Student: The target is cytidylate kinase from Methanopyrus kandleri, and the starting design is a 63-residue minibinder.

Target sequence: MFSISVVITIGGLPGSGTTTMARRLAEHYGLKHVYAGKIFREMAEERGMDLEEFSKVAEDNPDIDLEIDRRQREAAEEGDVILEGRLAAFVAAGELDHVKGPDLATLKIWLKAPLEVRAERVAKREGIDVEEARRRIQEREKSELKRYKEIYGVDPTDLSLYDLVLDTSRWSEDETFSILKAAIDPLLEREDP

Starting design: MELAEFTYRFENRHPYIYDDLEYEVEEEAEKQGVTQDTEEFFEIFNALAEEYKEKFEKLFDGQ

The predicted pose of the binder on its target:
Amino acid sequence: MFSISVVITIGGLPGSGTTTMARRLAEHYGLKHVYAGKIFREMAEERGMDLEEFSKVAEDNPDIDLEIDRRQREAAEEGDVILEGRLAAFVAAGELDHVKGPDLATLKIWLKAPLEVRAERVAKREGIDVEEARRRIQEREKSELKRYKEIYGVDPTDLSLYDLVLDTSRWSEDETFSILKAAIDPLLEREDP
Amino acid sequence: MELAEFTYRFENRHPYIYDDLEYEVEEEAEKQGVTQDTEEFFEIFNALAEEYKEKFEKLFDGQ
């Protein structure tokens, strides 16, 4: 049991190892791991829909996206959570128009790696060639940049919100975990700053 | 359609459900003691992605 409510956010570029680290950190610290897909599935269950049915509802209803963000904010308000996602830090900080409030985050983490490293990881994982993986990553990043600026007024390339930015290409998975643990442990053991 | 084409289209069109695929792959890899830069990890991804394709490929019927 922690002496303060713990809210850690972890986001990153595709292929930077965000899900792996979020899962490992959540397990290590006994925190809930909240990501948009989990909330989406919960929303489907509440409505008595399977994911196929709910996916059709969501295709024509952008309010579903806003509600997912609000539920991520609610999870941060409850505390003892890792929020994983590209916008997770903004949600926890209360910096989006539909989720305004005080900054709840204990630590905001961004993981990155060079495009070629991320492309190699994605290519190996999905059994496609590296040039195709690079193209898919670049398309996704370009689309997300446009969407985030237009819908949320957020520049996802501005990393000034984050407390820790780490290039995961320099370390093994275990070493990356150890670095993140070293940043988190002192914050959890301290009295209120 | 082929698995690689499905995963590409699925990630782009249904990112919330794709998040669950990623989470399940990581969970299964952890249970097996498999790290993400190995052939065993790729095999886990393919097996779970095939399950998702079987469940959700009809979302692309008529497209």

How does the binder sit?

Tutor: Its first helix lies against target Arg136, Glu139 and Arg140. The second runs from a hydrophobic patch around target Phe40 and Leu51, past Tyr35, to Thr20 and Arg23. The following loop and third helix meet target Lys124 and Arg125, and the far end of that helix returns to Leu51 and Glu52. All structures and outcomes here are computed, not measured.

Student: The first step is D20Q+E30D. What do those binder residues touch, and what happens?

Tutor: Asp20 hydrogen-bonds to target Tyr35 and forms a salt bridge with Arg41, while Glu30 pairs with target Arg23. The variant is a poorer predicted binder, so the start remains our baseline, the design to beat. Asp30 keeps its bridge, and Gln20 hydrogen-bonds to both old partners without the charge pairing. That loss may matter, but the substitutions aren't separated.

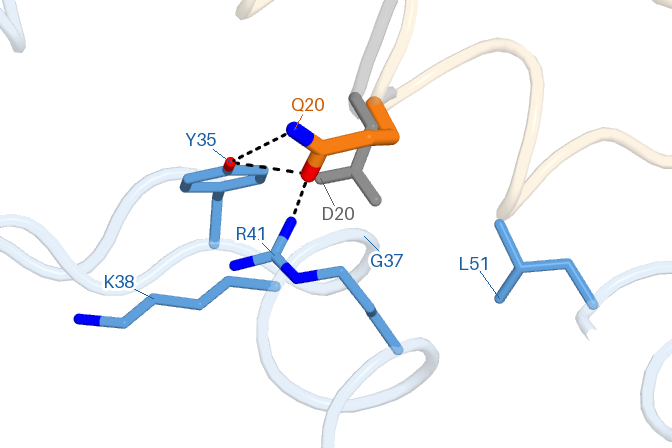
D20Q near target Tyr35 and Arg41, with the old side chain gray, the new one orange and target residues blue. Here and below, any dashes link polar atoms that lie close in one sampled model; a bond that most other predictions lack is treated as absent in the text.

Student: What about H14Y+Y16N?

Tutor: His14 hydrogen-bonds to target Ser55. Tyr16 nestles among target Ala36, Phe40, Asp65 and Ile68, with a hydrogen bond to Asp65. This pair comes out behind in the prediction. Tyr14 gains a bond to target Glu59, but Asn16 reaches only Phe40. A small amide probably cannot fill the space the ring occupies.

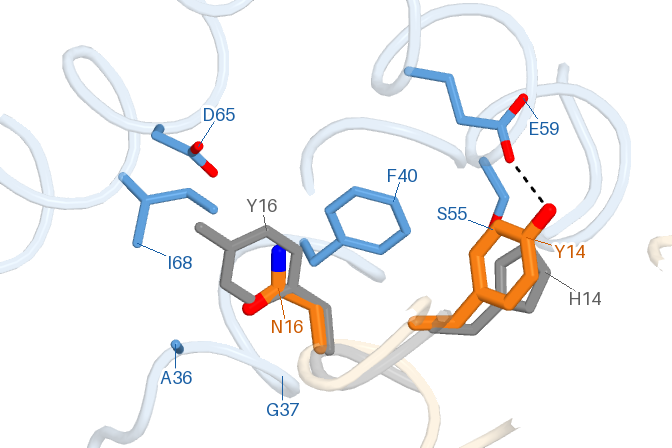
H14Y+Y16N with target Phe40, Ser55, Glu59, Asp65 and Ile68.

Student: And shortening an acid, with E11D?

Tutor: Glu11 lies along target Arg140 in a salt bridge, close to the like-charged target Glu126. The change is predicted to be tolerated, with no gain, so the baseline stays. Asp11 still bridges to Arg140, suggesting that either length serves.

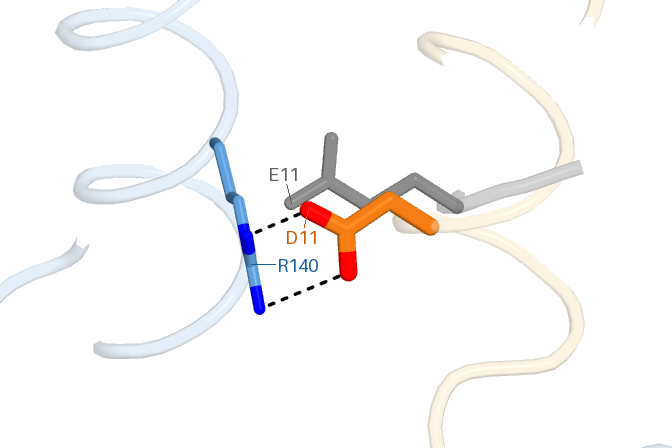
E11D beside target Arg140.

Student: How does I17L+D37F fare?

Tutor: Ile17 rests against target Phe40 and Leu51, and Asp37, in the loop, makes a backbone hydrogen bond to target Lys124. The modelled interface improves greatly, and this becomes the baseline. Leu17 keeps the same partners, while Phe37 settles against target Gly15, Gly17 and Arg121. Glycines leave backbone exposed for a flat ring to cover, so Phe37 is the likelier contributor, though this step doesn't isolate it.

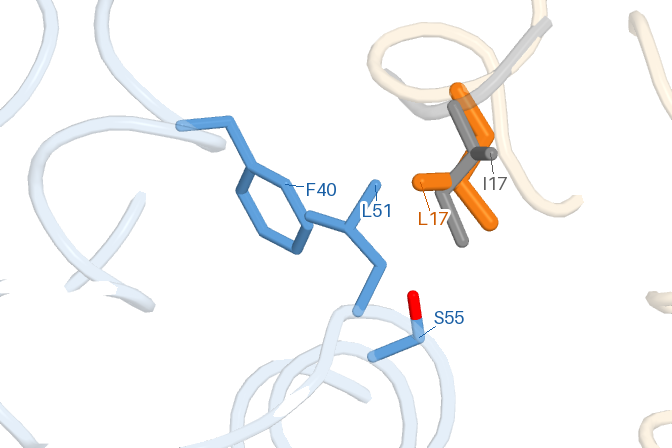
I17L with target Phe40, Leu51 and Ser55.

Student: What does E11S do?

Tutor: Glu11 still has its salt bridge to target Arg140. Serine comes out slightly behind in the prediction and isn't kept. It hardly reaches the arginine, so losing both charge and reach seems to carry a small cost.

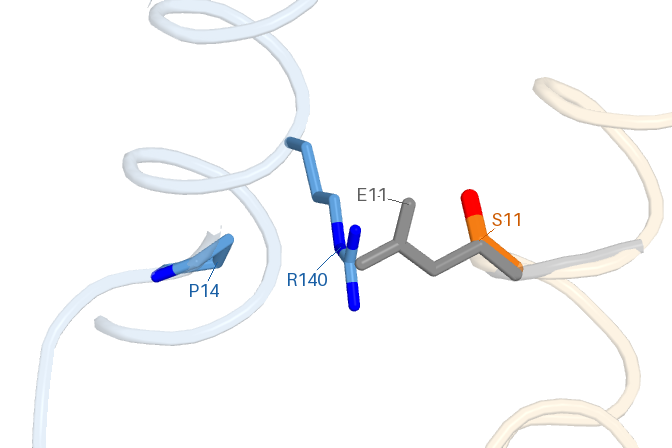
E11S near target Pro14 and Arg140.

Student: Next is D19V+L59Q.

Tutor: Asp19 touches target Tyr35 and Gly37 and hydrogen-bonds to the Gly37 backbone. Leu59 leans on target Glu52 and Lys56. The result is a far poorer predicted binder. Val19 retains only Tyr35, while Gln59 leaves Glu52 and bonds to target Ser55. Leucine may suit the carbon stems of those charged side chains better than an amide does, but this pair alone can't assign the blame.

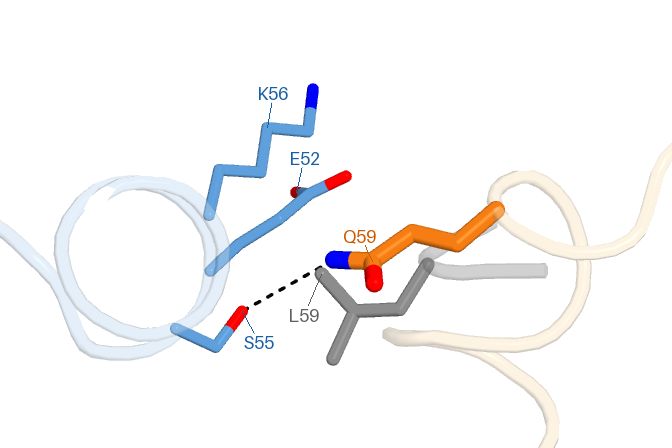
L59Q among target Glu52, Ser55 and Lys56.

Student: What happens with E26A+K58R?

Tutor: Glu26 contacts target Thr19 and Thr20, hydrogen-bonding to the latter, and Lys58 has no consistent partner in this baseline. The pair is predicted to be advantageous, and both substitutions carry forward. Ala26 touches Thr19, and Arg58 only grazes target Glu52. The contacts don't explain the gain, though alanine favors helices and may spare the cost of partly burying an acid.

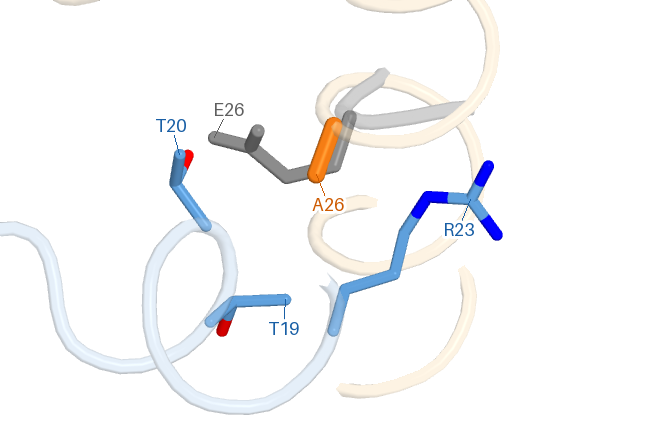
E26A beside target Thr19, Thr20 and Arg23.

Student: F56I exchanges one hydrophobic residue for another. Does that matter?

Tutor: Phe56 sits against target Leu51. With isoleucine the modelled interface deteriorates, so phenylalanine stays. Ile56 makes no lasting contact, and binder Leu59 loses its touch on target Lys56. The shorter, branched side chain probably cannot span the gap.

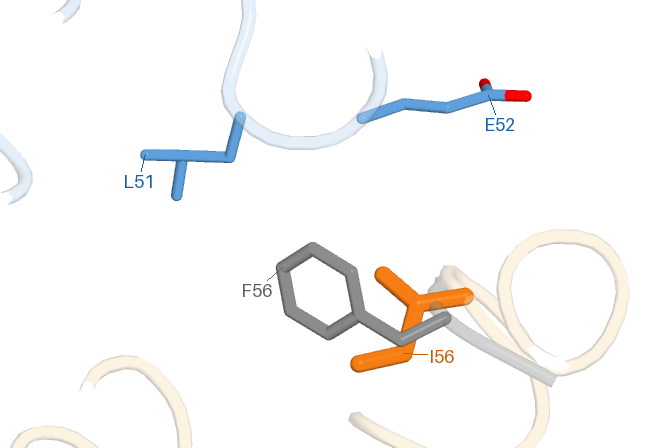
F56I near target Leu51 and Glu52.

Student: And Q36S+F37D, in the loop?

Tutor: Gln36 packs and hydrogen-bonds with target Thr20 and Glu173, while Phe37 covers target Gly15, Gly17 and Arg121. Together the substitutions are predicted to be damaging. Ser36 bonds to Glu173 but lets go of Thr20, and Asp37 finds no stable partner. Lost packing at either position could be responsible.

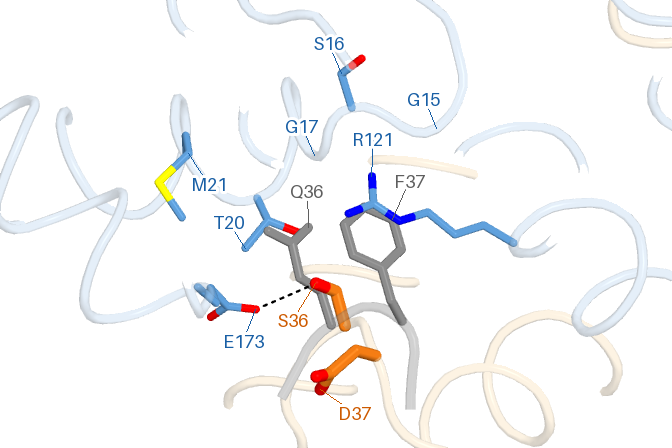
Q36S+F37D with target Gly15, Gly17, Thr20, Arg121 and Glu173.

Student: What about F41N+N46W?

Tutor: Phe41 only brushes target Thr20, and Asn46 hydrogen-bonds to the backbone of target Arg125. The prediction is essentially unchanged, and neither is adopted. Asn41 has no regular target contact, while Trp46 preserves the backbone bond. Tryptophan, like asparagine, can donate a hydrogen bond, which may let it stand in.

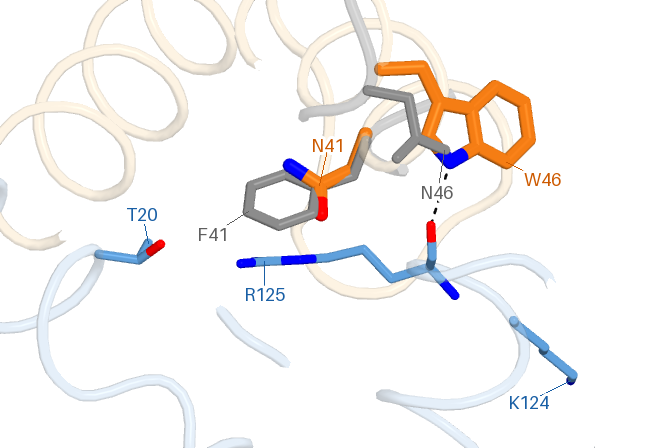
F41N+N46W near target Thr20, Lys124 and Arg125.

Student: How does D20I compare with the baseline?

Tutor: Asp20 has its hydrogen bond to target Tyr35 and salt bridge to Arg41. Isoleucine comes out slightly ahead in the prediction and joins the baseline. It fits against target Gly37, Arg41 and Leu51, while binder Glu24 takes over the bridge to Arg41. New packing and a replacement charge partner plausibly repay the loss of the acid. The earlier Gln20 variant shows neither the Leu51 contact nor that replacement.

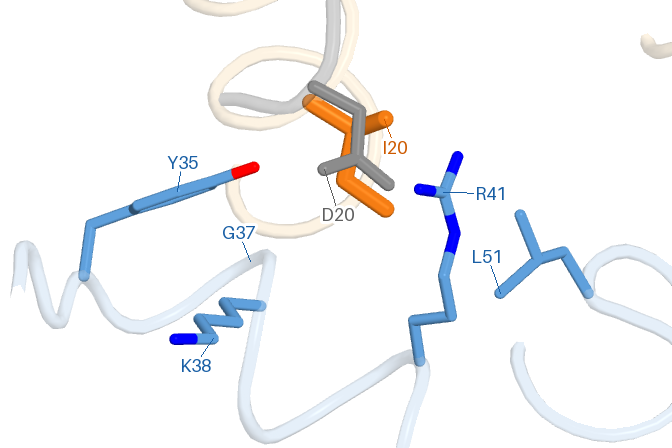
D20I among target Tyr35, Gly37, Arg41 and Leu51.

Student: What does N12Q+D19V give?

Tutor: Asn12 rests on target Arg140, and Asp19 still meets target Tyr35 and Gly37. The variant comes out level in the prediction and isn't kept. Gln12 skims target Glu139 and Arg140, and Val19 again loses the Gly37 bond. That bond appears dispensable here, which casts suspicion on L59Q in the earlier pair, although the baseline has changed since.

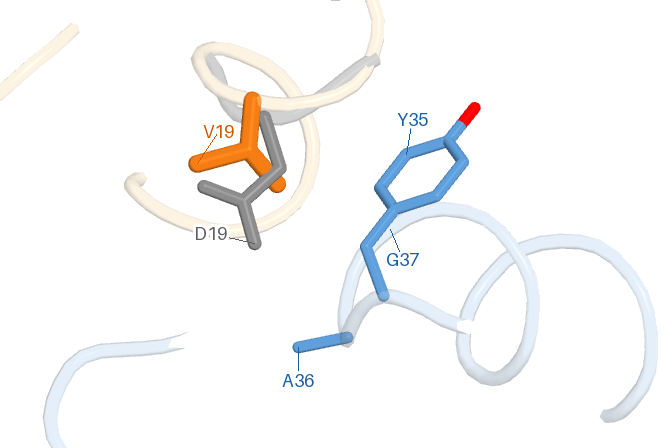
D19V beside target Tyr35, Ala36 and Gly37.

Student: And larger side chains, with Y8W+L59Y?

Tutor: Tyr8 lies on target Arg136 and hydrogen-bonds to Glu139. Leu59 now touches target Glu52, Ser55 and Lys56. This is a poorer predicted binder. Trp8 spreads over target Arg136, Glu139 and Arg140 without the hydrogen bond, while Tyr59 bonds to Glu52 but leaves Ser55. Either the missing hydroxyl at position 8 or the altered fit at 59 could account for it.

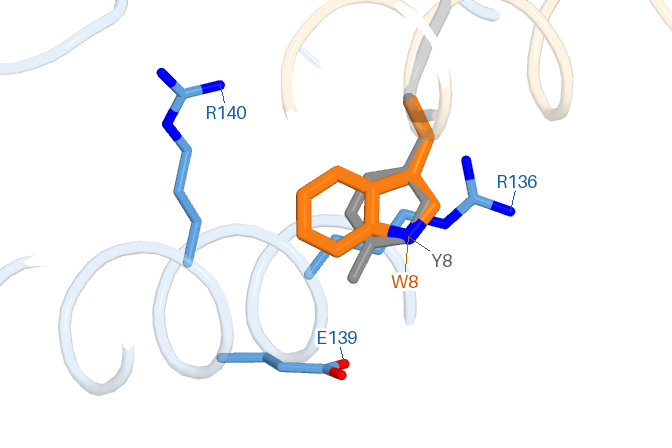
Y8W with target Arg136, Glu139 and Arg140.

Student: What happens with E22N+N46W?

Tutor: Glu22 makes only marginal contact with target Thr19, and Asn46 bonds to the backbone of target Arg125. The modelled interface neither improves nor deteriorates, so the baseline holds. Asn22 hydrogen-bonds to Arg125, and Trp46 to the backbones of target Lys124 and Arg125. The added bonds may do little more than replace bonds to water.

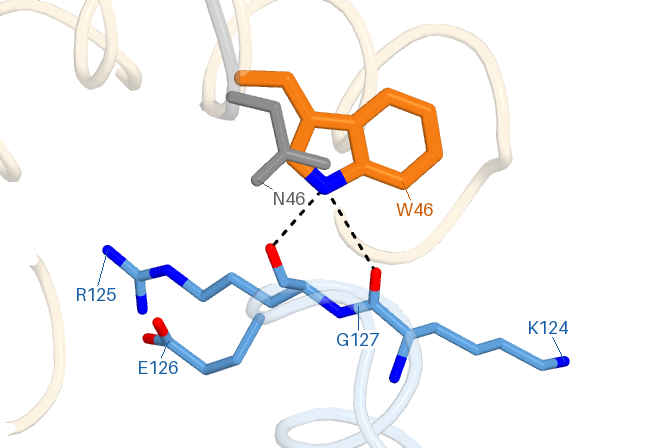
N46W alongside target Lys124, Arg125, Glu126 and Gly127.

Student: How about F37D+F42R?

Tutor: Phe37 covers target Gly15, Gly17 and Arg121, and Phe42 lies against target Arg121, Lys124 and Arg125. The charged pair comes out behind in the prediction. Asp37 forms a salt bridge with Arg121 and a backbone bond to Lys124, but abandons the glycines. Arg42 keeps Lys124 and Arg125, bringing positive charge to a positive patch. The bridge apparently cannot offset those changes.

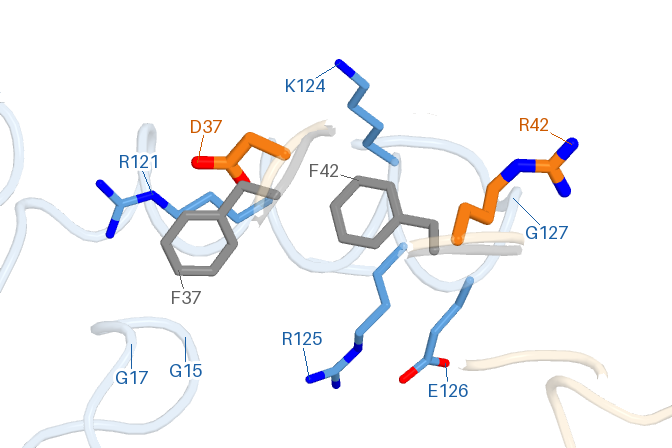
F37D+F42R with target Gly15, Gly17, Arg121, Lys124 and Arg125.

Student: And F37V alone?

Tutor: It removes the same ring from the target's glycine loop and Arg121, and is predicted to be damaging. Val37 turns to target Glu173, and binder Gln36 loses its hold on target Thr20. This isolates position 37 and suggests that being hydrophobic isn't enough there: the ring's reach and flat face probably count.

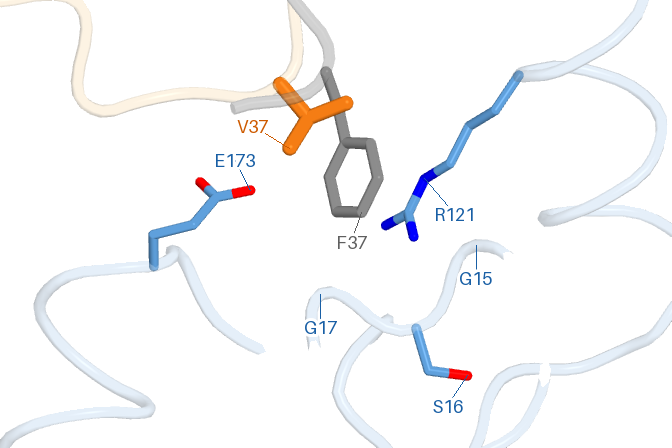
F37V near target Gly15, Gly17, Arg121 and Glu173.

Student: What does I20M+F37Y do?

Tutor: Ile20 contacts target Gly37, Arg41 and Leu51, and Phe37 sits as before. Both substitutions together are predicted to be tolerated, without displacing the baseline. Met20 keeps the same partners. Tyr37 stays on target Arg121 and hydrogen-bonds to the backbones of Gly15 and Gly17. Retaining a hydrophobic chain and an aromatic ring seems sufficient.

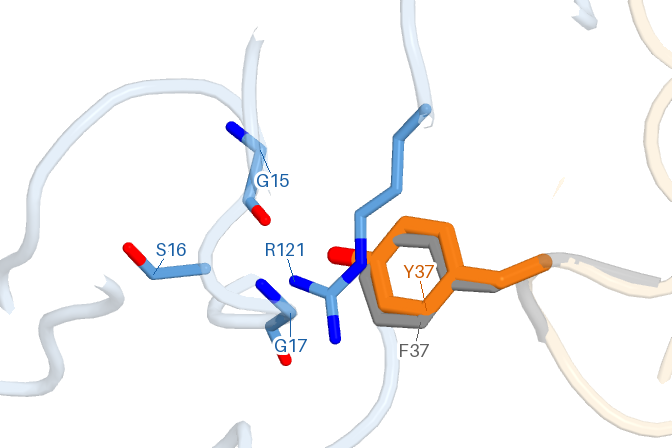
F37Y beside target Gly15, Ser16, Gly17 and Arg121.

Student: What about F41Q?

Tutor: Phe41 has just its glancing contact with target Thr20. The variant is a far poorer predicted binder, and no reliable placement on the target emerges, so new contacts can't be read. Phe41 might support the binder's own fold, yet asparagine there is tolerated alongside N46W. The contacts leave that difference unexplained.

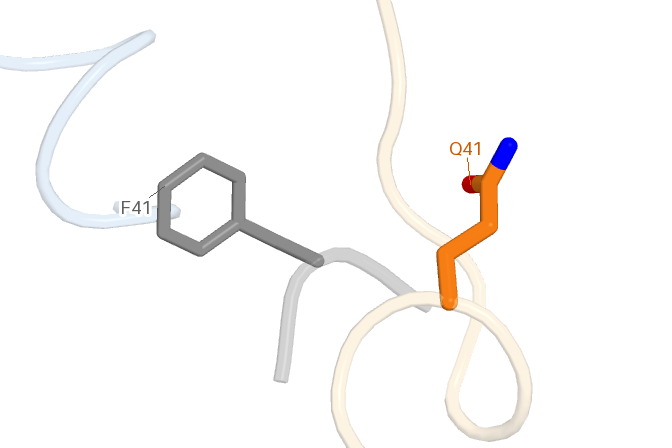
F41Q with the old binder laid onto the new pose, and no target residue near enough to draw.

Student: And N12Q by itself?

Tutor: Asn12 rests against target Arg140. Lengthening it makes no appreciable difference to the prediction, so asparagine stays. Gln12 scarcely meets the arginine, suggesting that this packing contributes little.

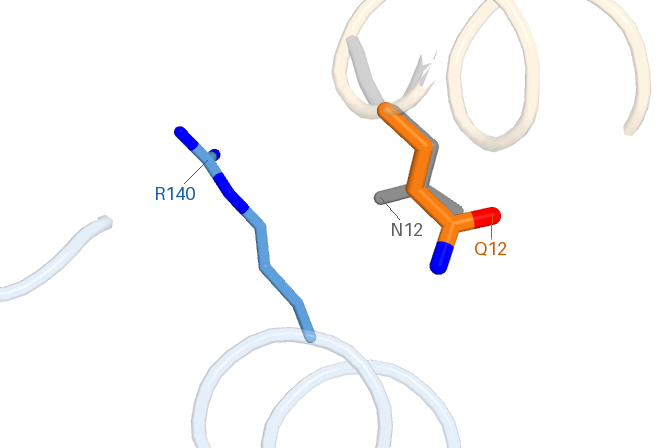
N12Q next to target Arg140.

Student: Which design is best overall?

Tutor: The one carrying I17L+D20I+E26A+D37F+K58R. It is a far better predicted binder than the start, and its interface is modelled with confidence.

Its sequence is: MELAEFTYRFENRHPYLYDILEYEVAEEAEKQGVTQFTEEFFEIFNALAEEYKEKFERLFDGQ

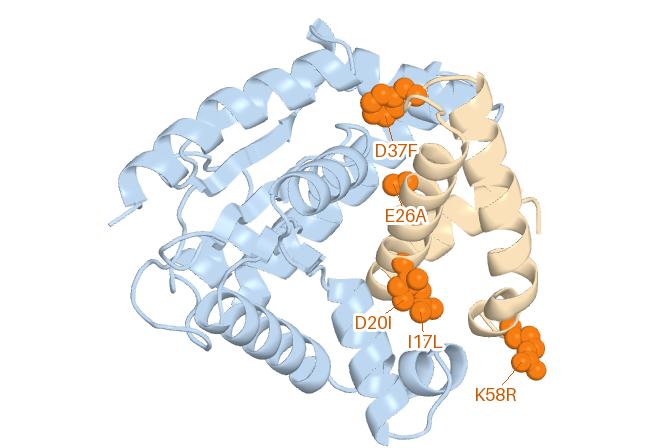
The whole final complex, with the target pale blue, the binder pale orange and side chains that differ from the start as orange spheres.

Student: So what does this target want from a binder?

Tutor: The predictions favor an aromatic ring at binder position 37, phenylalanine or tyrosine, against target Gly15, Gly17 and Arg121. Around target Phe40 and Leu51, they favor hydrophobic coverage from binder Leu17, isoleucine or methionine at 20, and the long reach of Phe56. An acid at 11, facing target Arg140, helps slightly, and the best model also pairs binder Glu24 with target Arg41 and binder Arg58 with target Glu52. Ala26 and Arg58 are favored as a pair. Binder Tyr8, Tyr16, Gln36, Phe42 and Leu59 look worth keeping, though that evidence also comes from paired substitutions.

The predictions disfavor valine or aspartate at 37, isoleucine at 56 and glutamine at 41. More broadly, they argue against giving up well-fitted packing just to gain a hydrogen bond or salt bridge.